# Mutating a minibinder against a halobacterial Roadblock/LC7 protein

The surface that the binder covered was a stretch of β-sheet flanked by helices and loops, with aromatic and aliphatic side chains lying among charged ones. It belonged to the target, a Roadblock/LC7 family protein from Halobacteria. The 65-residue minibinder met it mainly through one helix and two strands.

Target sequence: MSGKLYRTDLDDELATGIVSAARTSLGDTLRSVLYFTPSAFDILYLRQDLYGSTADARDAKAQLVEFEQAGFSEVPVRTAVARRERNSDIGDYEFTVRFHENGFVVRVLQRDIGVLLTIGSMDVNAFEDAAIAIQRLLRGE

Starting binder: LEISRKQQIDVLEFQLQFQERHGITEPYRMQHEVYVQEGDEPEILYMTVDLSPDEIKARIKELRS

Folding the sequences together gives this model.
Amino acid sequence: MSGKLYRTDLDDELATGIVSAARTSLGDTLRSVLYFTPSAFDILYLRQDLYGSTADARDAKAQLVEFEQAGFSEVPVRTAVARRERNSDIGDYEFTVRFHENGFVVRVLQRDIGVLLTIGSMDVNAFEDAAIAIQRLLRGE
Amino acid sequence: LEISRKQQIDVLEFQLQFQERHGITEPYRMQHEVYVQEGDEPEILYMTVDLSPDEIKARIKELRS
Repeated sequence: MSGKLYRTDLDDELATGIVSAARTSLGDTLRSVLYFTPSAFDILYLRQDLYGSTADARDAKAQLVEFEQAGFSEVPVRTAVARRERNSDIGDYEFTVRFHENGFVVRVLQRDIGVLLTIGSMDVNAFEDAAIAIQRLLRGE
Repeated sequence: LEISRKQQIDVLEFQLQFQERHGITEPYRMQHEVYVQEGDEPEILYMTVDLSPDEIKARIKELRS
């Protein structure tokens, strides 16, 4: 039974697992964890010292989520194009890293579900470990 | 809109760490998606790197000087 209302129909066990995986790999560099679908999102973790109010935090994250929701349609197209081009063996989608001016975003997509991690410091090992762990959770593993 | 020097260094650092983690010592081509935003409209700019780890290190040093 969920003790929390989610806009994305996420259950508490999955939410806790995602936050735990992100915190394990990224530690204090983790700024936020967002769970999103094509139409909605939930903030699962937020460093409180980064925002002046909950409303400001949600507004900022909504803009980021709206931008990243495009990935649900972009990733399959990019994969199909790459398979037709000379880079025919790049494999399936794993995760996305975006380079922001003052941080990094890791995006994991699985079907119609996505997770965004906002992060303050570069560590490729930590990024990959977090993304892999979250992919396994989203697949039900 | 253009990719900042800090973002260019971050891209190069990522690719260096990736190539080192995966044991890639030759030039390796990656295209990176860099988020830039000024005002209300975000944009993805692309930065392509096709360098060996040694060349990446030299490029980072040059950008930091």

All structures and outcomes here were computed, so statements about binding describe predicted interfaces that no experiment has checked. Each variant was made from, and compared with, the best design so far, called the reference.

## 1. Valine in place of Phe14

Predicted affinity fell with valine in place of Phe14, in the binder's first helix. The phenylalanine had rested against a hydrophobic patch formed by the target's Val97, Phe99, Met122, Val124 and Phe127. The variant could not be placed reliably on the target, probably because valine is too short to span that patch.

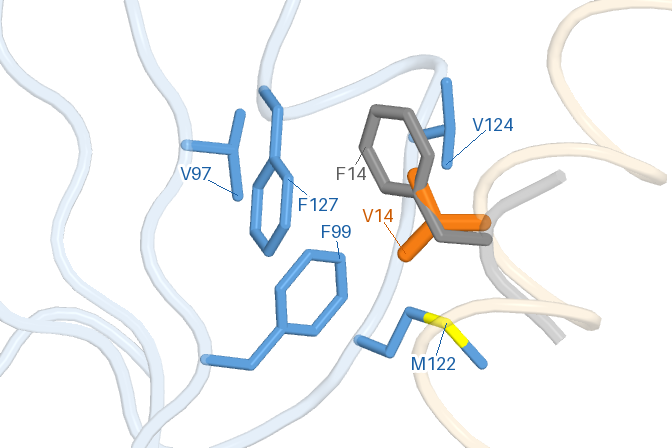
Valine (orange) in place of Phe14 (gray), with the target's Val97, Phe99, Met122, Val124 and Phe127 in blue. Here and below, any dashes link polar atoms that lie close in one sampled model; a bond that most other predictions lack is treated as absent in the text.

## 2. Arginine in place of His22

Arginine in place of His22, further along the same helix, was predicted to be deleterious. The histidine had formed a hydrogen bond with the target's Glu128. Arginine might seem a natural partner for glutamate, but no dependable binding mode emerged. Its longer side chain may have been a poor match for the spacing.

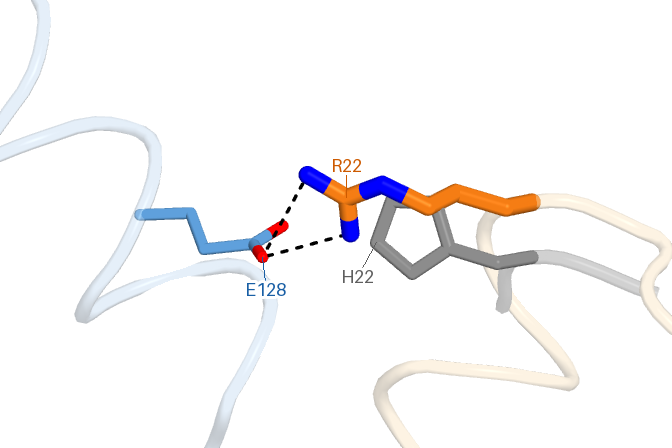
Arginine in place of His22, beside the target's Glu128.

## 3. Tyrosine in place of Glu33

With tyrosine in place of Glu33, on the binder's first strand, the design ranked lower. The glutamate had made a salt bridge with the target's Arg98, which a neutral ring cannot reproduce. Loss of that charge pair was a plausible cause, though the modelled complex was too uncertain to show new contacts.

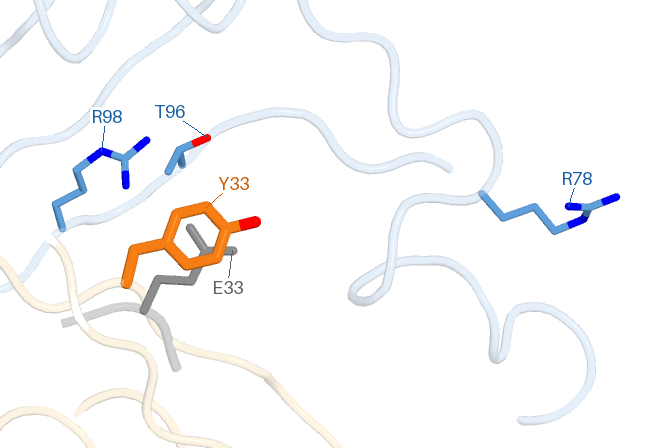
Tyrosine in place of Glu33, with the target's Arg78, Thr96 and Arg98.

## 4. Isoleucine in place of Phe14

Isoleucine in place of the binder's Phe14 was predicted to impair binding. As with valine, the binder's placement became uncertain. Isoleucine is hydrophobic but lacks the broad ring that had lain against the target's patch around Phe99 and Phe127, suggesting that size and shape mattered as well.

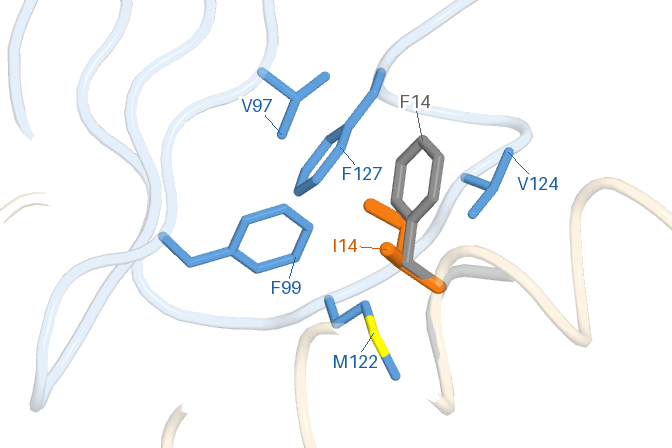
Isoleucine in place of Phe14, with the target's Val97, Phe99, Met122, Val124 and Phe127.

## 5. Tyrosine in place of Val34

Tyrosine in place of Val34, on the first strand, lowered predicted affinity. The valine had touched the target's Phe99, whereas the variant had no well-defined position on the target. A bulky ring with a polar tip may have been hard to accommodate there.

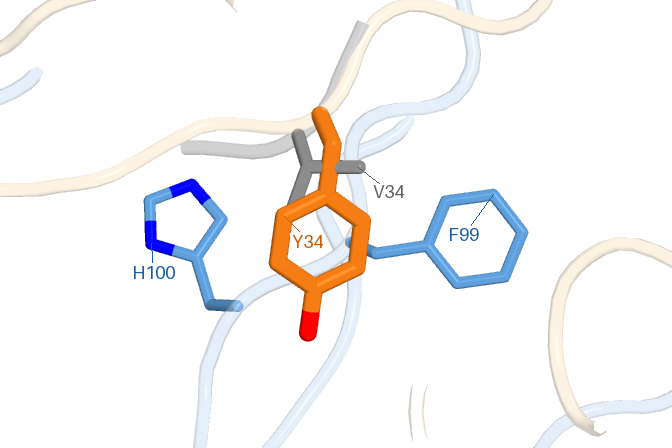
Tyrosine in place of Val34, near the target's Phe99 and His100.

## 6. Mutations at Arg21, Glu33 and Ile44

This variant combined proline in place of Arg21, aspartate in place of Glu33 and methionine in place of Ile44, and it ranked lower. From the first helix, Arg21 had hydrogen-bonded to the target's Asn125 and formed salt bridges with Glu128 and Asp129. Glu33 had paired with the target's Arg98, while Ile44, on the second strand, had leaned on the target's Phe67 and Arg98.

No trustworthy arrangement was found for the variant. Proline removes the positive charge and tends to break helices, aspartate shortens the acid's reach, and methionine is more flexible than isoleucine. Any of these could have contributed.

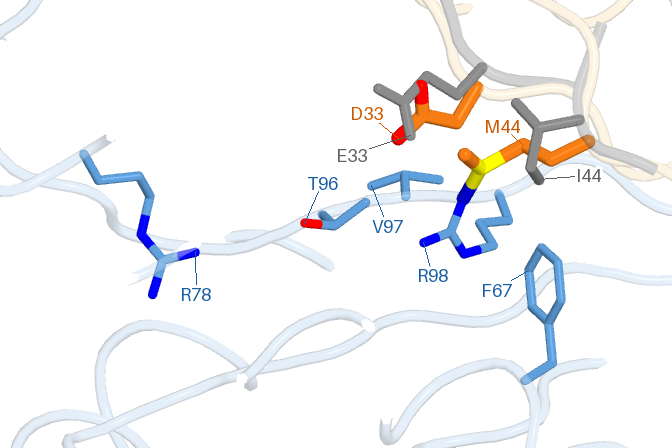
Aspartate in place of Glu33 and methionine in place of Ile44, with target residues including Phe67, Arg78 and Arg98.

## 7. Leucine in place of Val34

Leucine in place of Val34 was predicted to be neutral and was not kept. Like valine, it lay against the target's Phe99. The binder shifted, and its Asp10 also reached that ring. Set beside the tyrosine result, this suggested room for modest aliphatic growth at position 34.

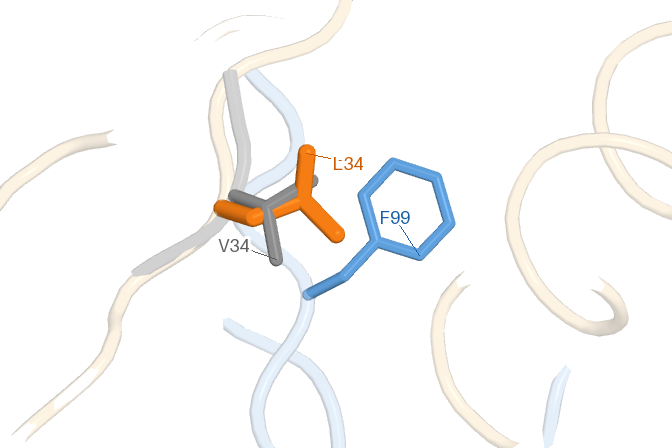
Leucine in place of Val34, beside the target's Phe99.

## 8. Histidine in place of Gln7

The ranking stayed about level with histidine in place of Gln7, early in the first helix. Glutamine had hydrogen-bonded to the backbone of the target's Phe99 and touched His100 and Glu101. Histidine instead bonded to the backbone of His100 and rested against that residue, so one hydrogen bond may have compensated for the other. The binder again shifted, bringing its Asp10 against Phe99.

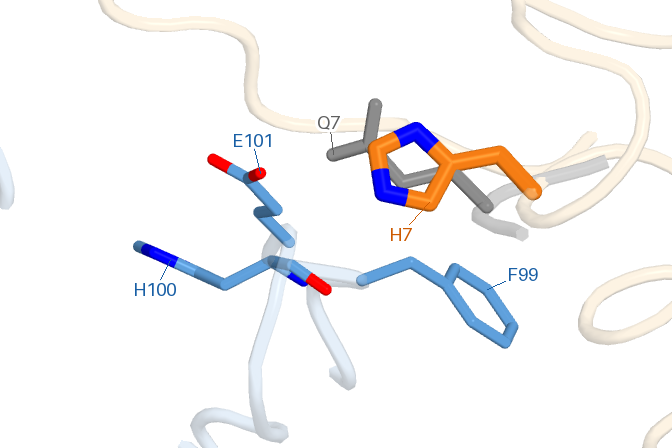
Histidine in place of Gln7, with the target's Phe99, His100 and Glu101.

## 9. Tryptophan in place of Gln7

Tryptophan in place of Gln7 left predicted affinity essentially unchanged, and the starting design remained the reference. The new side chain hydrogen-bonded to the backbone of the target's His100 and contacted His100 and Glu101. The binder shifted here too, with its Asp10 meeting the target's Phe99. Position 7 apparently tolerated a large ring without profiting from it.

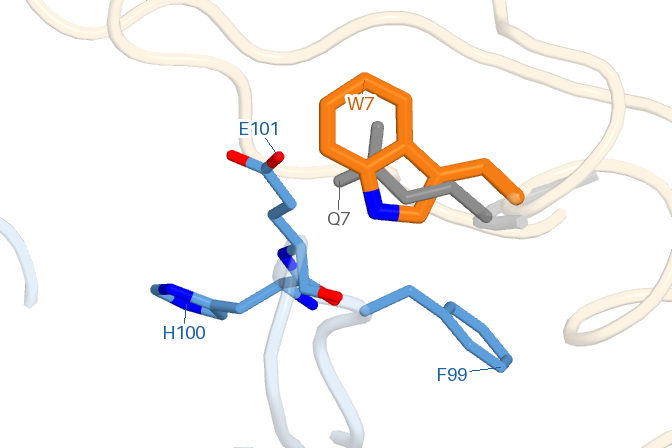
Tryptophan in place of Gln7, with the target's Phe99, His100 and Glu101.

## 10. Serine in place of Glu2

With serine in place of Glu2, in the binder's N-terminal loop, predicted affinity rose sharply, and this variant became the reference. Neither residue made a consistent contact with the target, so the contacts did not explain the gain. Removing a negative charge might have eased repulsion from the acidic target, but that was conjecture.

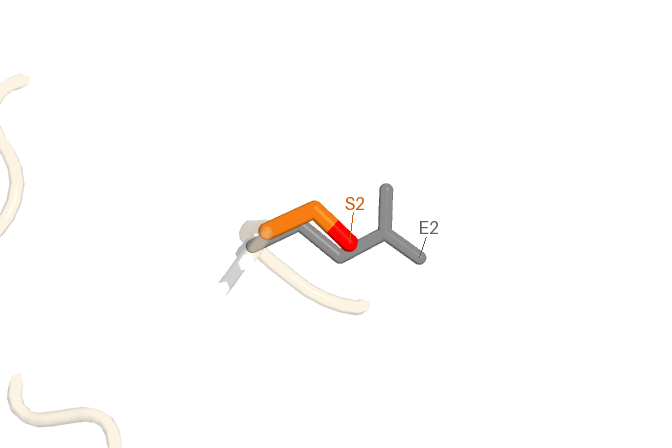
Serine in place of Glu2, with no target residue near enough to be drawn.

## 11. Mutations at Phe18, Gln31 and Ser52

Tryptophan in place of Phe18, glutamate in place of Gln31 and asparagine in place of Ser52 were together predicted to improve binding, and all three were carried forward. In the first helix, Trp18 retained phenylalanine's contacts with the target's Val124 and Glu128 and added Phe95. Glu31, on the first strand, only grazed the target's Arg78, Thr79 and Ala80, and loop position 52 had no lasting contact before or after. The binder's Arg21 lost a hydrogen bond to the backbone of the target's Asn125.

Wider coverage by the larger ring was a plausible explanation, but no variant tested any of these mutations alone.

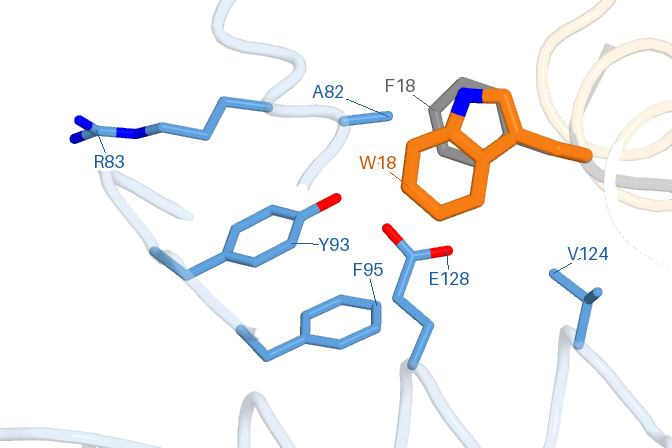
Tryptophan in place of Phe18, with target residues including Ala82, Phe95, Val124 and Glu128.

## 12. Tyrosine in place of Pro42

Tyrosine in place of Pro42, in the loop before the second strand, ranked about the same and was not adopted. In the current reference the proline had no stable contact, whereas tyrosine reached the target's Phe67. The binder's Arg21 also regained its bond to the backbone of the target's Asn125. Additional contacts thus did not guarantee a higher rank.

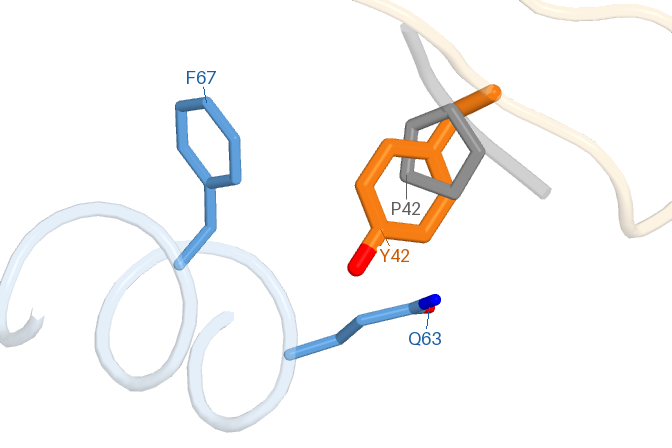
Tyrosine in place of Pro42, with the target's Gln63 and Phe67.

## 13. Glutamine in place of Asp10

Glutamine in place of Asp10, in the first helix, was predicted to be deleterious. Aspartate had touched the target's Phe99 and Phe104, while glutamine kept only Phe104. The longer, neutral side chain may have fitted less well, and the return of Arg21's hydrogen bond to the target backbone did not compensate.

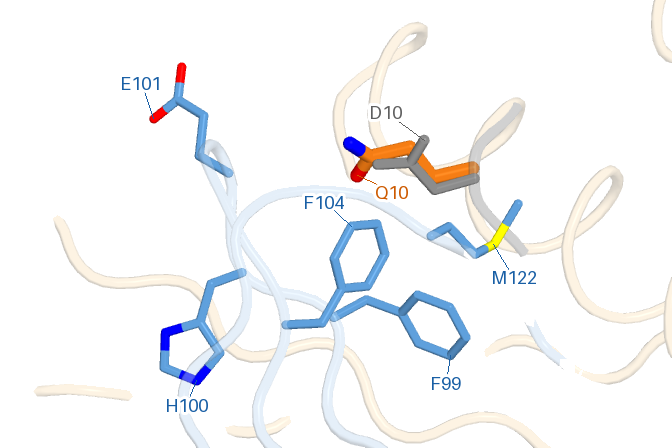
Glutamine in place of Asp10, with the target's Phe99, His100, Glu101, Phe104 and Met122.

## 14. Asparagine in place of Asp10

Predicted affinity fell steeply with asparagine in place of Asp10. It too kept the target's Phe104 and lost Phe99, and the binder's Lys6 lost its hydrogen bond to the backbone of the target's Glu101. The fall came although Arg21 recovered its backbone bond and the binder's Tyr35 gained contact with the target's Phe67. Because asparagine is nearly the size of aspartate, the result pointed to a role for the charge, perhaps in positioning nearby Lys6.

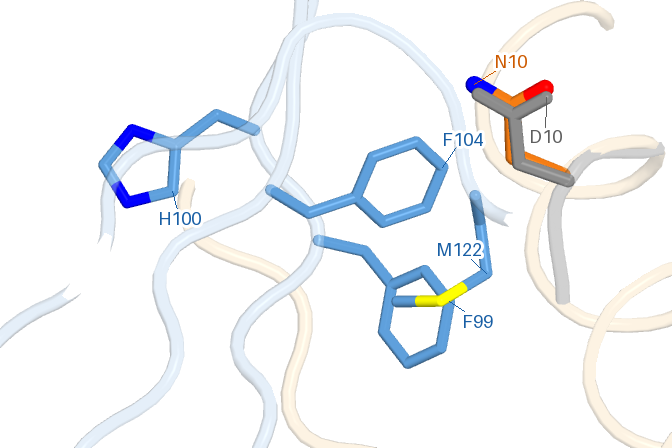
Asparagine in place of Asp10, with the target's Phe99, His100, Phe104 and Met122.

## 15. Mutations at Ser4, Phe14 and Gln17

A variant with asparagine in place of Ser4, tryptophan in place of Phe14 and threonine in place of Gln17 ranked far lower. Ser4, in the N-terminal loop, had hydrogen-bonded to the target's Glu101, which asparagine merely brushed. In the helix, Thr17 still touched the target's Val124 but lacked glutamine's bond to its backbone.

Trp14 kept the whole hydrophobic patch and added the target's Phe95. However, the binder's Trp18 lost Phe95, and both Trp18 and Arg21 stopped packing against the target's Glu128. The tryptophans may have competed for space, though this could not be separated from the lost hydrogen bonds.

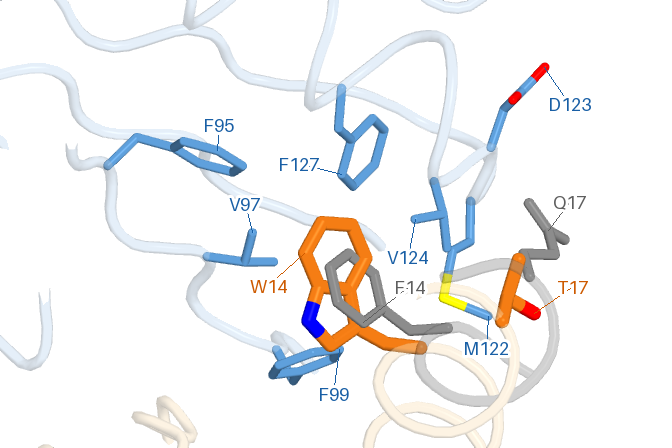
Tryptophan in place of Phe14 and threonine in place of Gln17, with target residues including Phe95, Phe99, Val124 and Phe127.

## 16. Glutamate in place of Asp10

Glutamate in place of Asp10 was predicted to impair binding. As with both amides, contact with the target's Phe104 survived, contact with Phe99 disappeared, and the binder's Arg21 regained its backbone bond. Since glutamate preserves the charge, the position seemed to need both acidity and a short side chain. The Phe99 contact was probably not the whole explanation, because gaining it in variants 7 to 9 had brought no net benefit.

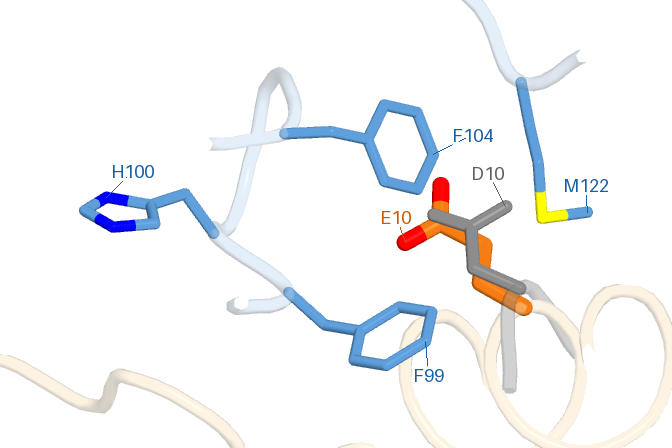
Glutamate in place of Asp10, with the target's Phe99, His100, Phe104 and Met122.

## 17. Valine in place of Gln7

Valine in place of Gln7 was predicted to be beneficial and was kept. Valine touched only the target's Glu101, giving up the contact with His100 and the hydrogen bond to the Phe99 backbone. On the binder's first strand, Tyr35 gained contact with the target's Phe67, while Val34 lost Phe99. The contacts offered no clear explanation, although a compact side chain may have let the binder settle differently.

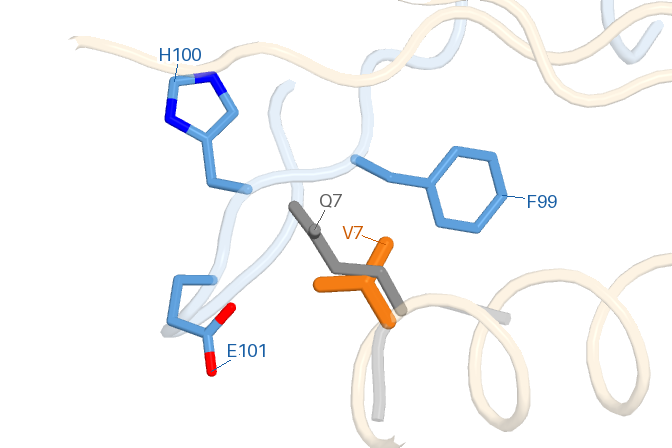
Valine in place of Gln7, with the target's Phe99, His100 and Glu101.

## The resulting design

Variant 17 was the best design overall and ranked far higher than the start. It carried Ser2, Val7, Trp18, Glu31 and Asn52, and its interface was predicted with confidence.

Final binder: LSISRKVQIDVLEFQLQWQERHGITEPYRMEHEVYVQEGDEPEILYMTVDLNPDEIKARIKELRS

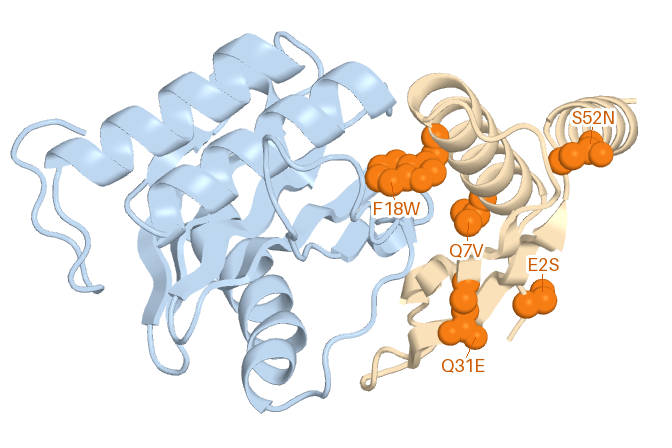
The final complex, with the target in pale blue, the binder in pale orange and side chains that differ from the start as orange spheres.

## What this target wanted from a binder

The predictions favored a helix that laid aromatic side chains on the target's hydrophobic patch. The binder's Phe14 was central, with Val11 alongside it on the target's Phe99. Trp18, adopted with two other mutations, ended up against the target's Val81, Ala82, Val124, Phe127 and Glu128.

Around this core, the favored design kept well-matched polar partners: Ser4 and Lys6 for the target's Glu101, Gln17 for the backbone of its Val124, Arg21 for its Glu128 and Asp129, and His22 for its Glu128. On the strands, Glu33 paired with the target's Arg98, Glu33 and Tyr35 made backbone hydrogen bonds with its Phe99, and Tyr35 and Ile44 covered its Phe67.

The predictions also preferred aspartate at binder position 10, valine at 7, a modest aliphatic residue at 34 and, strongly, serine over glutamate at 2 despite the lack of a steady contact. They argued against smaller aliphatic residues at 14, amides or a longer acid at 10, arginine at 22, and tyrosine at 33 or 34.